Interviewer: The target is AlpA, a phage transcriptional regulator from Pseudomonadota, possibly just one domain of it.

Target sequence: MRRTIRRHQLREMVPLADTTIYDMEQRGEFPQRFYLTSRCVVWDLSEVEAWLEERRRASRAKAVKRAPIPDVQLRKTRPIKHPARA

Starting nanobody: AVQLQASGGGFVQPGGSLRLSCAASGFTVYRANLGWFRQAPGKEREFVSAIKQGEGTTYYADSVKGRFTISRDNSKNTVYLQMNSLRAEDTATYYCARYSFLGEDSPGSESVISVWGQGTQVTVSS

The two are predicted to dock like this:
């Protein structure tokens, strides 16, 4: 069995809208699709399974009330969106 | 073929600085989640820093926050780790890695690493 899956198989495993999956891919939050041919888009099955497991873990963490956010999460850095902040 | 090549390691005194490079081939760094891990002798490999694809949200382990900076240069298809104020406990083999995806809660998870580079040695000793 190939370790790649097509869109039909992906939708069975990950019942999200195509645009939602696309948006997550563009943000780096979902495994990247790749082309086997110009007309054939696939995902790596193991990567999708790992993503599902991560989502399962994240869901459990949010269901448990948490202490205040640890320092590591407060140290996120990213470009500041404009406009003017001094 | 997808490859990551880490370089720039060396010997440095405590308080010194080094910049590690991770040259990527087979994909563009702008469209990849990339990170640095390290392993000291006799210890488990640990997360150091990561940069998210696109606009580049960055993540750091507590032990390196404020001292290390991850960055990338899309024109050279390379990710850097600038390491300042180095300490003896920073001595390790440093590995560049590509994540299959990167969520807010997963930068330290090796289970989502799709590609590992070869390591580069950093030794901090007086």
């Amino acid at each position: 069995m190939r370790r790649t899956i097509r869109r039909h198989q992906l939708r069975e495993m990950v019942p999200l809208a195509d645009t939602t999956i696309y948006d997550m891919e563009q943000r780096g939050e979902f495994p990247q699709r790749f082309y086997l041919t110009s007309r054939c888009v696939v995902w790596d099955l193991s990567e999708v399974e790992a993503w599902l497991e991560e989502r399962r873990r994240a869901s459990r963490a949010k269901a448990v009330k948490r202490a205040p956010i640890p320092d590591v999460q407060l140290r996120k850095t990213r470009p500041i969106k404009h406009p003017a902040r001094a | 073929a997808v490859q990551l090549q880490a370089s720039g390691g060396g010997f440095v005194q405590p308080g010194g600085s080094l910049r590690l490079s991770c040259a990527a081939s087979g994909f563009t760094v702008y469209r990849a989640n990339l990170g640095w891990f390290r392993q000291a002798p006799g210890k488990e490999r640990e997360f150091v820093s990561a940069i998210k694809q696109g606009e580049g949200t960055t993540y750091y382990a507590d032990s390196v926050k404020g001292r290390f900076t991850i960055s990338r240069d899309n024109s050279k298809n390379t990710v850097y780790l600038q390491m300042n104020s180095l300490r003896a406990e920073d001595t390790a083999t440093y590995y560049c890695a590509r994540y299959s995806f990167l969520g807010e809660d997963s930068p330290g998870s090796e289970s989502v690493i799709s590609v590992w580079g070869q390591g580069t040695q950093v030794t901090v000793s007086s």

Where is the site?

Designer: It spans the target's G28 to Q32 loop, the helical residues just before it, and helical positions from E47 to K62. Numbering is sequential along each chain, not an antibody scheme. All structures and binding changes here are computed predictions, not observations.

Interviewer: Our reference, the best design so far, is initially that nanobody. Does Y59N + F101Y give it better affinity?

Designer: No, far poorer predicted affinity. In CDR3, binder F101 rests against target E29, F30, P31, A50, W51 and E54, while binder Y59 has no stable contact. The variant has no reliable pose. Tyrosine's hydroxyl may suit that largely nonpolar patch badly.

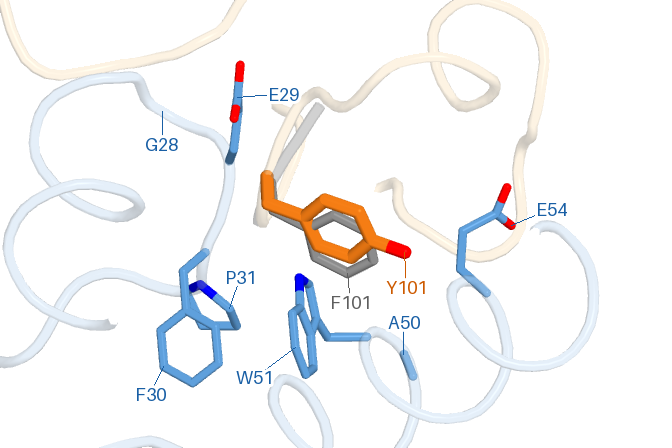
F101Y near target F30, P31 and W51, with the old side chain gray, the new one orange and target residues blue. Dashes in these pictures mark polar contacts in a single prediction; the text goes by what most predictions agree on, which may be fewer bonds.

Interviewer: Is T57R + F101Y predicted to bind more strongly?

Designer: No, much more weakly, with no dependable placement. Binder T57, in CDR2, has no regular contact to lose. Two failures sharing F101Y cast suspicion on the hydroxyl, though neither isolates it.

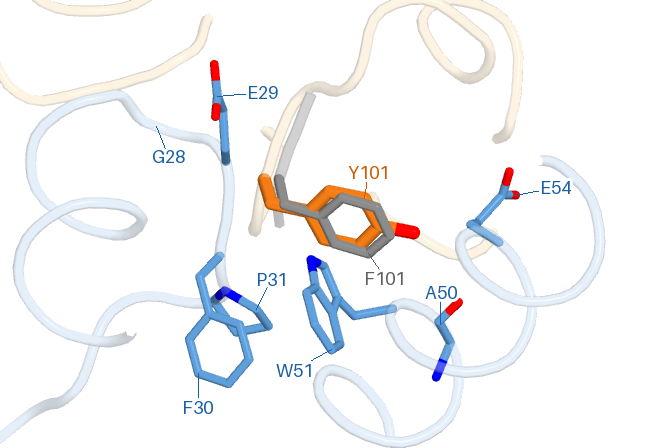
F101Y beside target P31, A50 and W51.

Interviewer: Would L102G + S111R make a stronger or weaker binder?

Designer: Far weaker in the model, with an uncertain pose. In the reference's CDR3, L102 hydrogen-bonds to target G28, backbone to backbone, and S111 grazes target A50 and R57. Glycine could loosen the loop, and arginine could repel target R57.

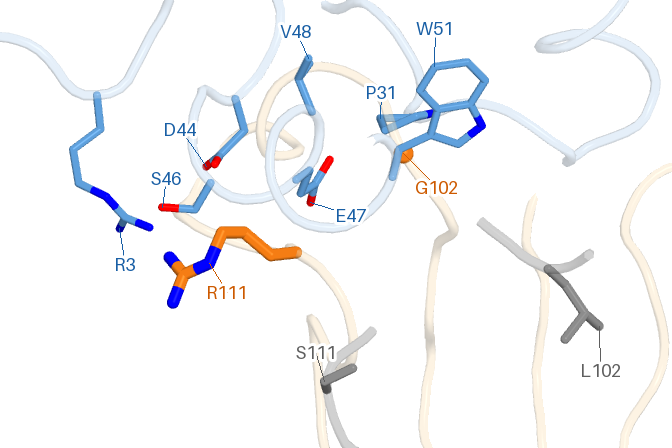
L102G + S111R overlaid on the reference pose, near target P31, E47 and W51.

Interviewer: I can only budget for improved binding. Does S100K + F101I qualify?

Designer: It doesn't; predicted binding drops sharply and no convincing pose remains. Binder S100 lies against target E47, so lysine looks complementary, but isoleucine probably cannot replace the broad ring next door. Either substitution could be responsible.

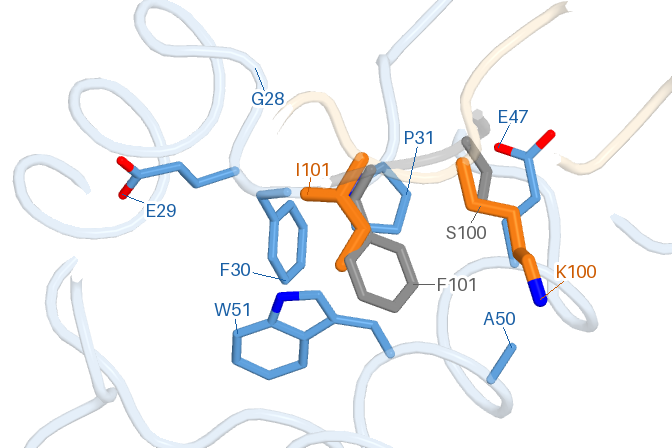
S100K + F101I near target P31, E47 and W51.

Interviewer: Does Y59I + S114G weaken or strengthen binding?

Designer: Neither; predicted binding is steady, so the reference stays. Binder position 59 remains unengaged, and 114 loses its faint touch on target E47. The pose shifts, gaining polar contacts with target E47, R55 and R57 but losing some E29 packing and a hydrogen bond to E25. These may cancel.

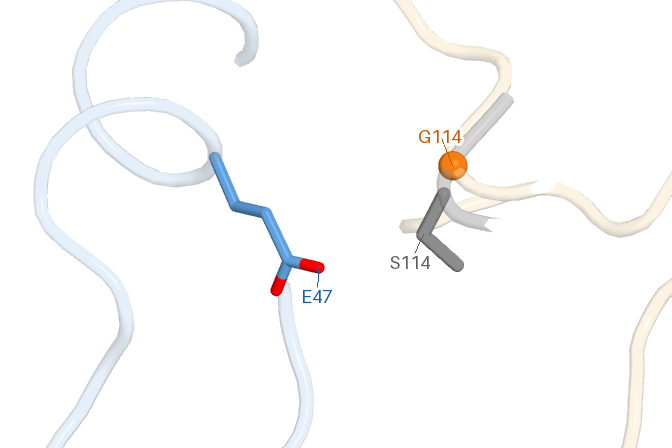
S114G beside target E47.

Interviewer: What happens if we go with Q53N + L102A?

Designer: Modelled binding gets much weaker, and the pose is unresolved. Binder Q53, in CDR2, hydrogen-bonds to target Q32 and the E25 and Q26 backbone, and lies against R27 and G28. Shorter asparagine may not reach, while alanine may alter the loop that meets target G28.

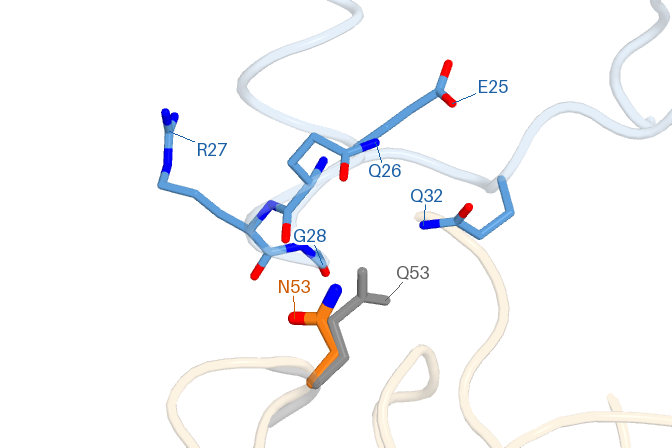
Q53N overlaid on the reference pose, near target E25, Q26 and Q32.

Interviewer: Does T57N + L102T give better affinity than the reference?

Designer: No, much poorer computed affinity, without a trustworthy pose. Of the two original residues, only binder L102 holds the target steadily, through its backbone. Threonine branches close to the backbone and might distort that bond to target G28.

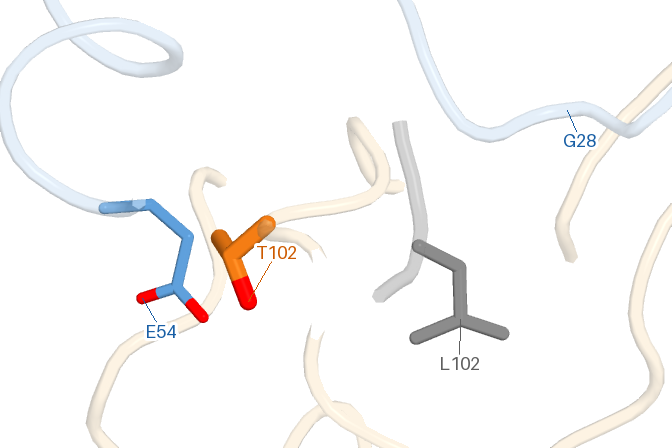
L102T overlaid on the reference pose, near target G28 and E54.

Interviewer: Is E55S + D105E predicted to bind more strongly?

Designer: Yes, it appears to, and it becomes the reference. Binder position 55, in CDR2, has no stable contact either way. In CDR3, D105 only brushes target E54 and A58, whereas E105 packs against both and makes a backbone hydrogen bond to E54. The pose shifts, and binder S106 also bonds to E54. Glutamate's extra length plausibly helps.

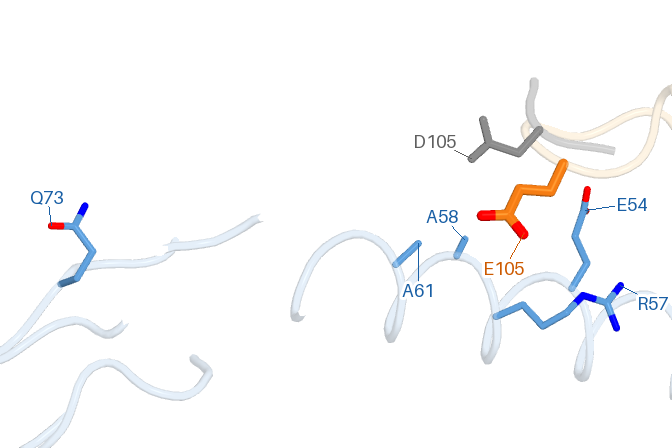
D105E near target E54, R57 and A58.

Interviewer: Would you call R31I + E105D stronger or weaker?

Designer: Weaker, by prediction. Binder position 31, in CDR1, trades a glancing contact with target Q26 for one with Q32. Aspartate loses glutamate's packing and sits near the like-charged target E54. Hydrogen bonds from binder Q53 to target Q26 and binder S106 to target E54 also disappear.

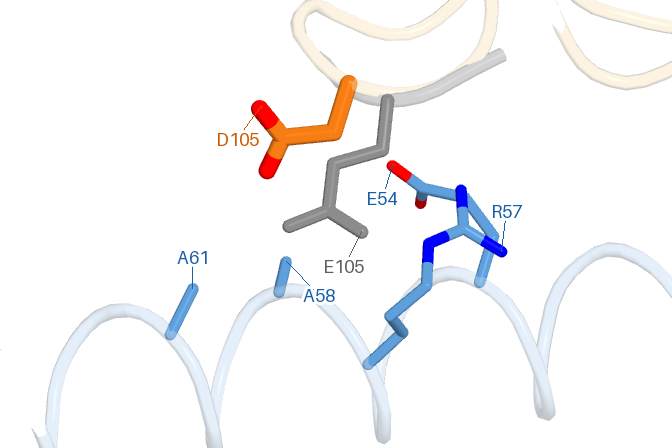
E105D near target E54 and A58.

Interviewer: Does N33M + S114R earn a place in my budget?

Designer: It doesn't; expected binding falls steeply, leaving no credible pose. Binder N33, in CDR1, hydrogen-bonds to the target G28 backbone, which methionine's side chain is ill-equipped to do. Arginine also adds bulk where serine just skims target E47.

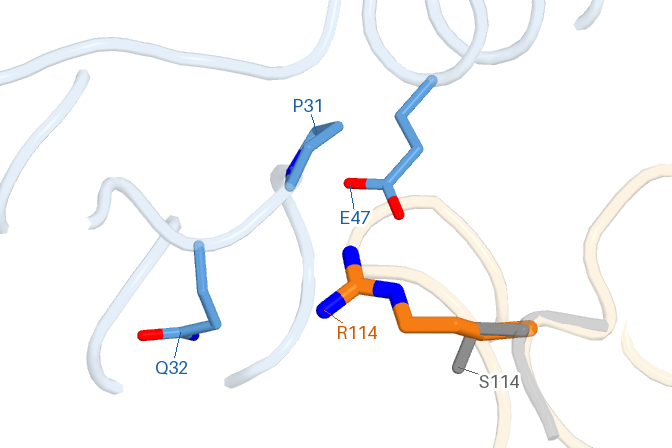
S114R overlaid on the reference pose, near target P31, Q32 and E47.

Interviewer: Does G103N + E105D weaken or strengthen binding?

Designer: It weakens predicted binding. Binder position 103 grazes target E54 before and after, but 105 loses its steady contacts, and binder S106 loses its bond to E54. The shorter acid again looks responsible.

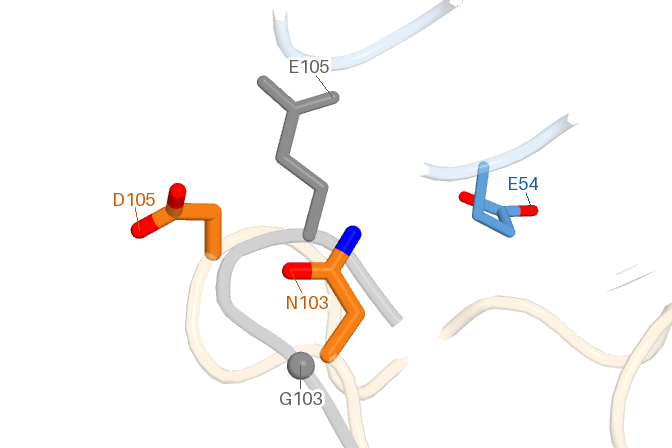
G103N + E105D near target E54, with the old binder laid onto the new pose.

Interviewer: What happens with Y99R + E105D?

Designer: Computed binding gets weaker. Binder position 99 stays unengaged. D105 forms a salt bridge with target R55 but gives up the E54 and A58 contacts. Every return to aspartate has fared worse, suggesting that charge alone is insufficient.

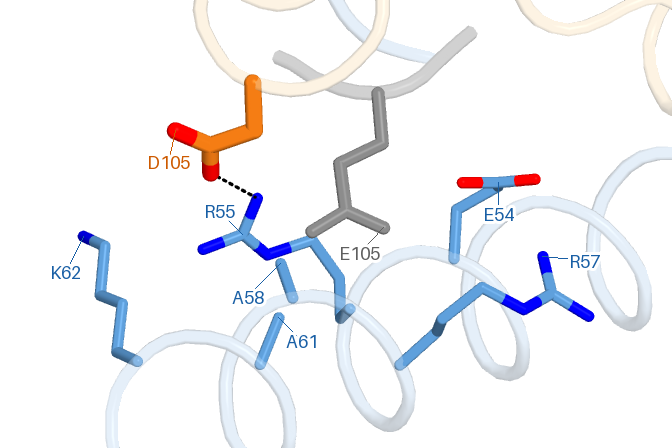
E105D near target E54, R55 and A58.

Interviewer: Does N33L + F101V improve affinity?

Designer: No, predicted affinity is far poorer, and placement is unreliable. Leucine cannot make asparagine's side-chain hydrogen bond to target G28, and valine probably covers too little of the patch around target P31 and W51.

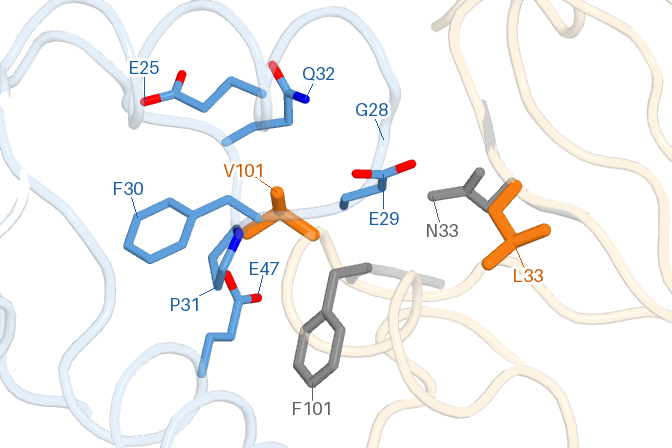
N33L + F101V overlaid on the reference pose, near target G28, F30 and P31.

Interviewer: Is S100I + E110V predicted to bind more strongly?

Designer: Yes, it appears stronger, and both substitutions join the reference. Binder I100 keeps serine's contact with target E47 and also reaches P31, whose nonpolar ring suits isoleucine. Binder position 110 has no stable contact either way, although removing an acid near this acidic site might contribute.

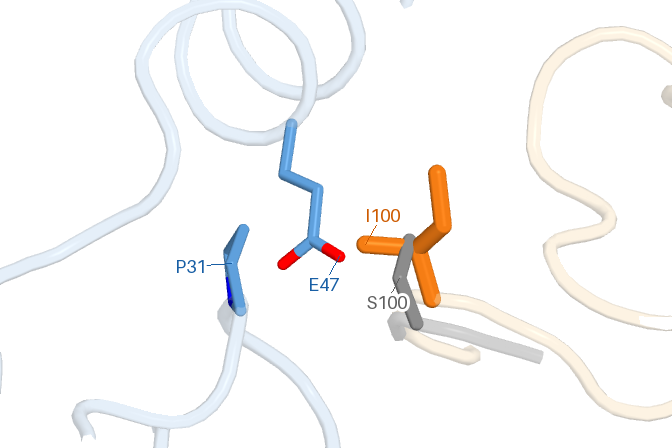
S100I beside target P31 and E47.

Interviewer: Would Q53N + E105G be stronger or weaker?

Designer: Much weaker as modelled, with no settled pose. In this reference, binder Q53 bonds to the target Q26 backbone and rests against R27 and G28, while binder E105 leans on target A58. Shortening both may remove support from two loops at once.

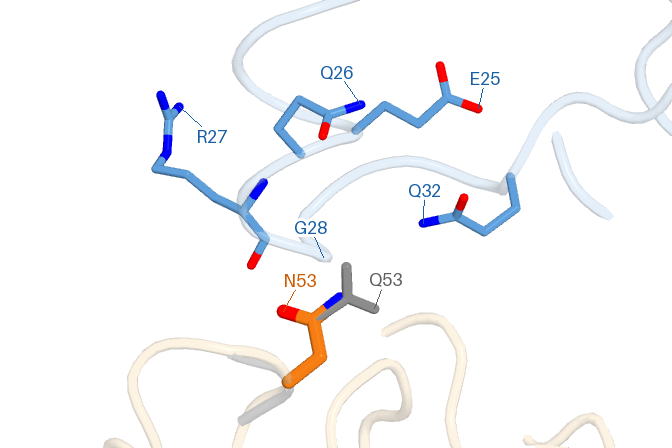
Q53N overlaid on the reference pose, near target Q26, R27 and G28.

Interviewer: Does N33H + I100W qualify for the budget?

Designer: It doesn't; predicted binding goes far down, and the pose is doubtful. Histidine may miss asparagine's bond to target G28, and tryptophan may be too large for isoleucine's place against target P31 and E47.

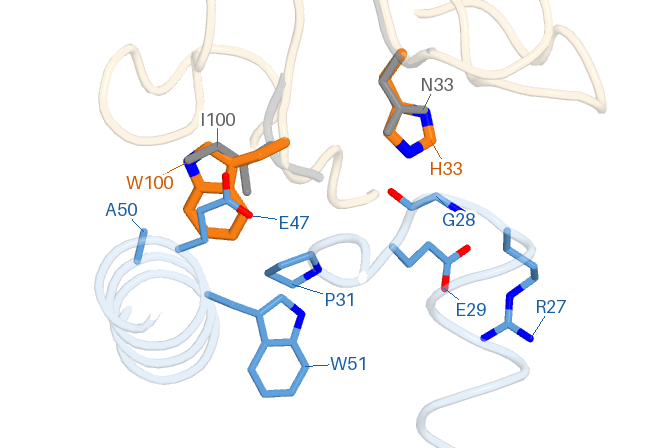
N33H + I100W overlaid on the reference pose, near target G28, P31 and E47.

Interviewer: Does K52D + E105R weaken or strengthen binding?

Designer: It greatly weakens expected binding, and no clear pose emerges. Binder K52, in CDR2, forms a salt bridge with target E29, which aspartate would likely repel. Arginine replaces the glutamate against target A58, potentially bringing positive charge near target R55 and K62.

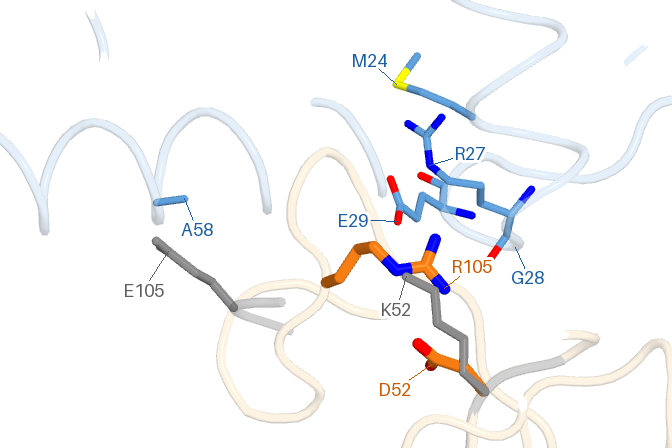
K52D + E105R overlaid on the reference pose, near target E29 and A58.

Interviewer: What happens with L102R + S111T?

Designer: Predicted binding gets far weaker, without a dependable pose. Binder S111 only skims target E54, and arginine could in principle keep leucine's backbone bond to target G28, so the contacts leave this unexplained.

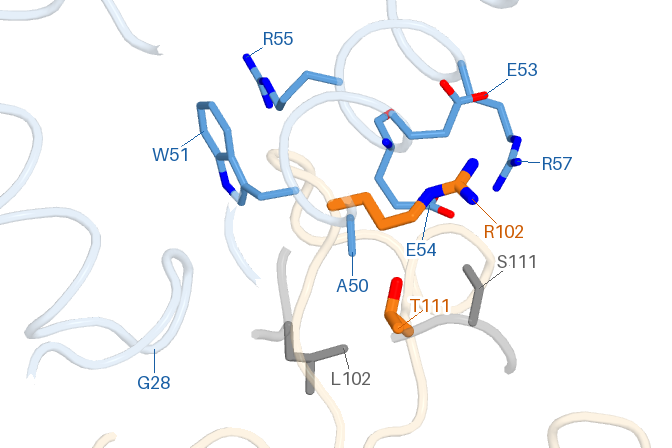
L102R + S111T overlaid on the reference pose, near target G28, W51 and E54.

Interviewer: Does G103T + G108S give better affinity than the reference?

Designer: Yes, better predicted affinity, and both are kept. Binder G103 hardly meets target E29, whereas threonine packs against it. Binder position 108 stays without a steady contact. The added packing may help, as may stiffening CDR3 by replacing two glycines.

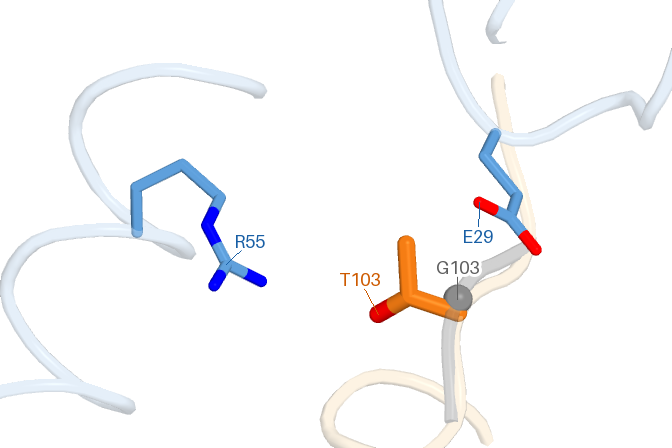
G103T near target E29 and R55.

Interviewer: Which design is best overall?

Designer: The one carrying E55S + S100I + G103T + D105E + G108S + E110V. It is predicted to bind far better than the start, with moderate confidence in its interface.

Final sequence: AVQLQASGGGFVQPGGSLRLSCAASGFTVYRANLGWFRQAPGKEREFVSAIKQGSGTTYYADSVKGRFTISRDNSKNTVYLQMNSLRAEDTATYYCARYIFLTEESPSSVSVISVWGQGTQVTVSS

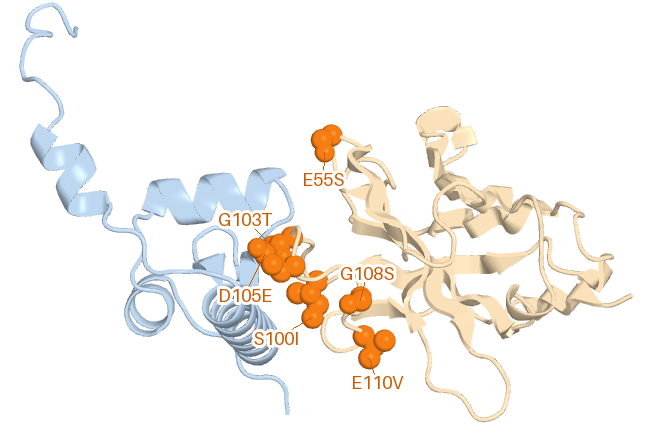
The final complex, with the target pale blue, the binder pale orange and side chains changed from the start as orange spheres.

Interviewer: What does this target want from a binder?

Designer: The predictions favor hydrogen bonds to its backbone, from binder N33 and L102 to target G28 and from binder Q53 to target Q26, plus a positive binder K52 against target E29. They favor phenylalanine at binder 101 on the patch around target P31 and W51, flanked by a medium nonpolar side chain at 100 and a small one, such as threonine, at 103. At binder 105 they prefer glutamate, which in the final model packs against target A58 and forms salt bridges with R55 and K62, while binder S109 hydrogen-bonds to target E54.

They disfavor shortening binder Q53 or E105, reversing the charges at 52 and 105, and the replacements tried for N33, F101 and L102. Since substitutions come in pairs throughout, each single-position preference remains an inference.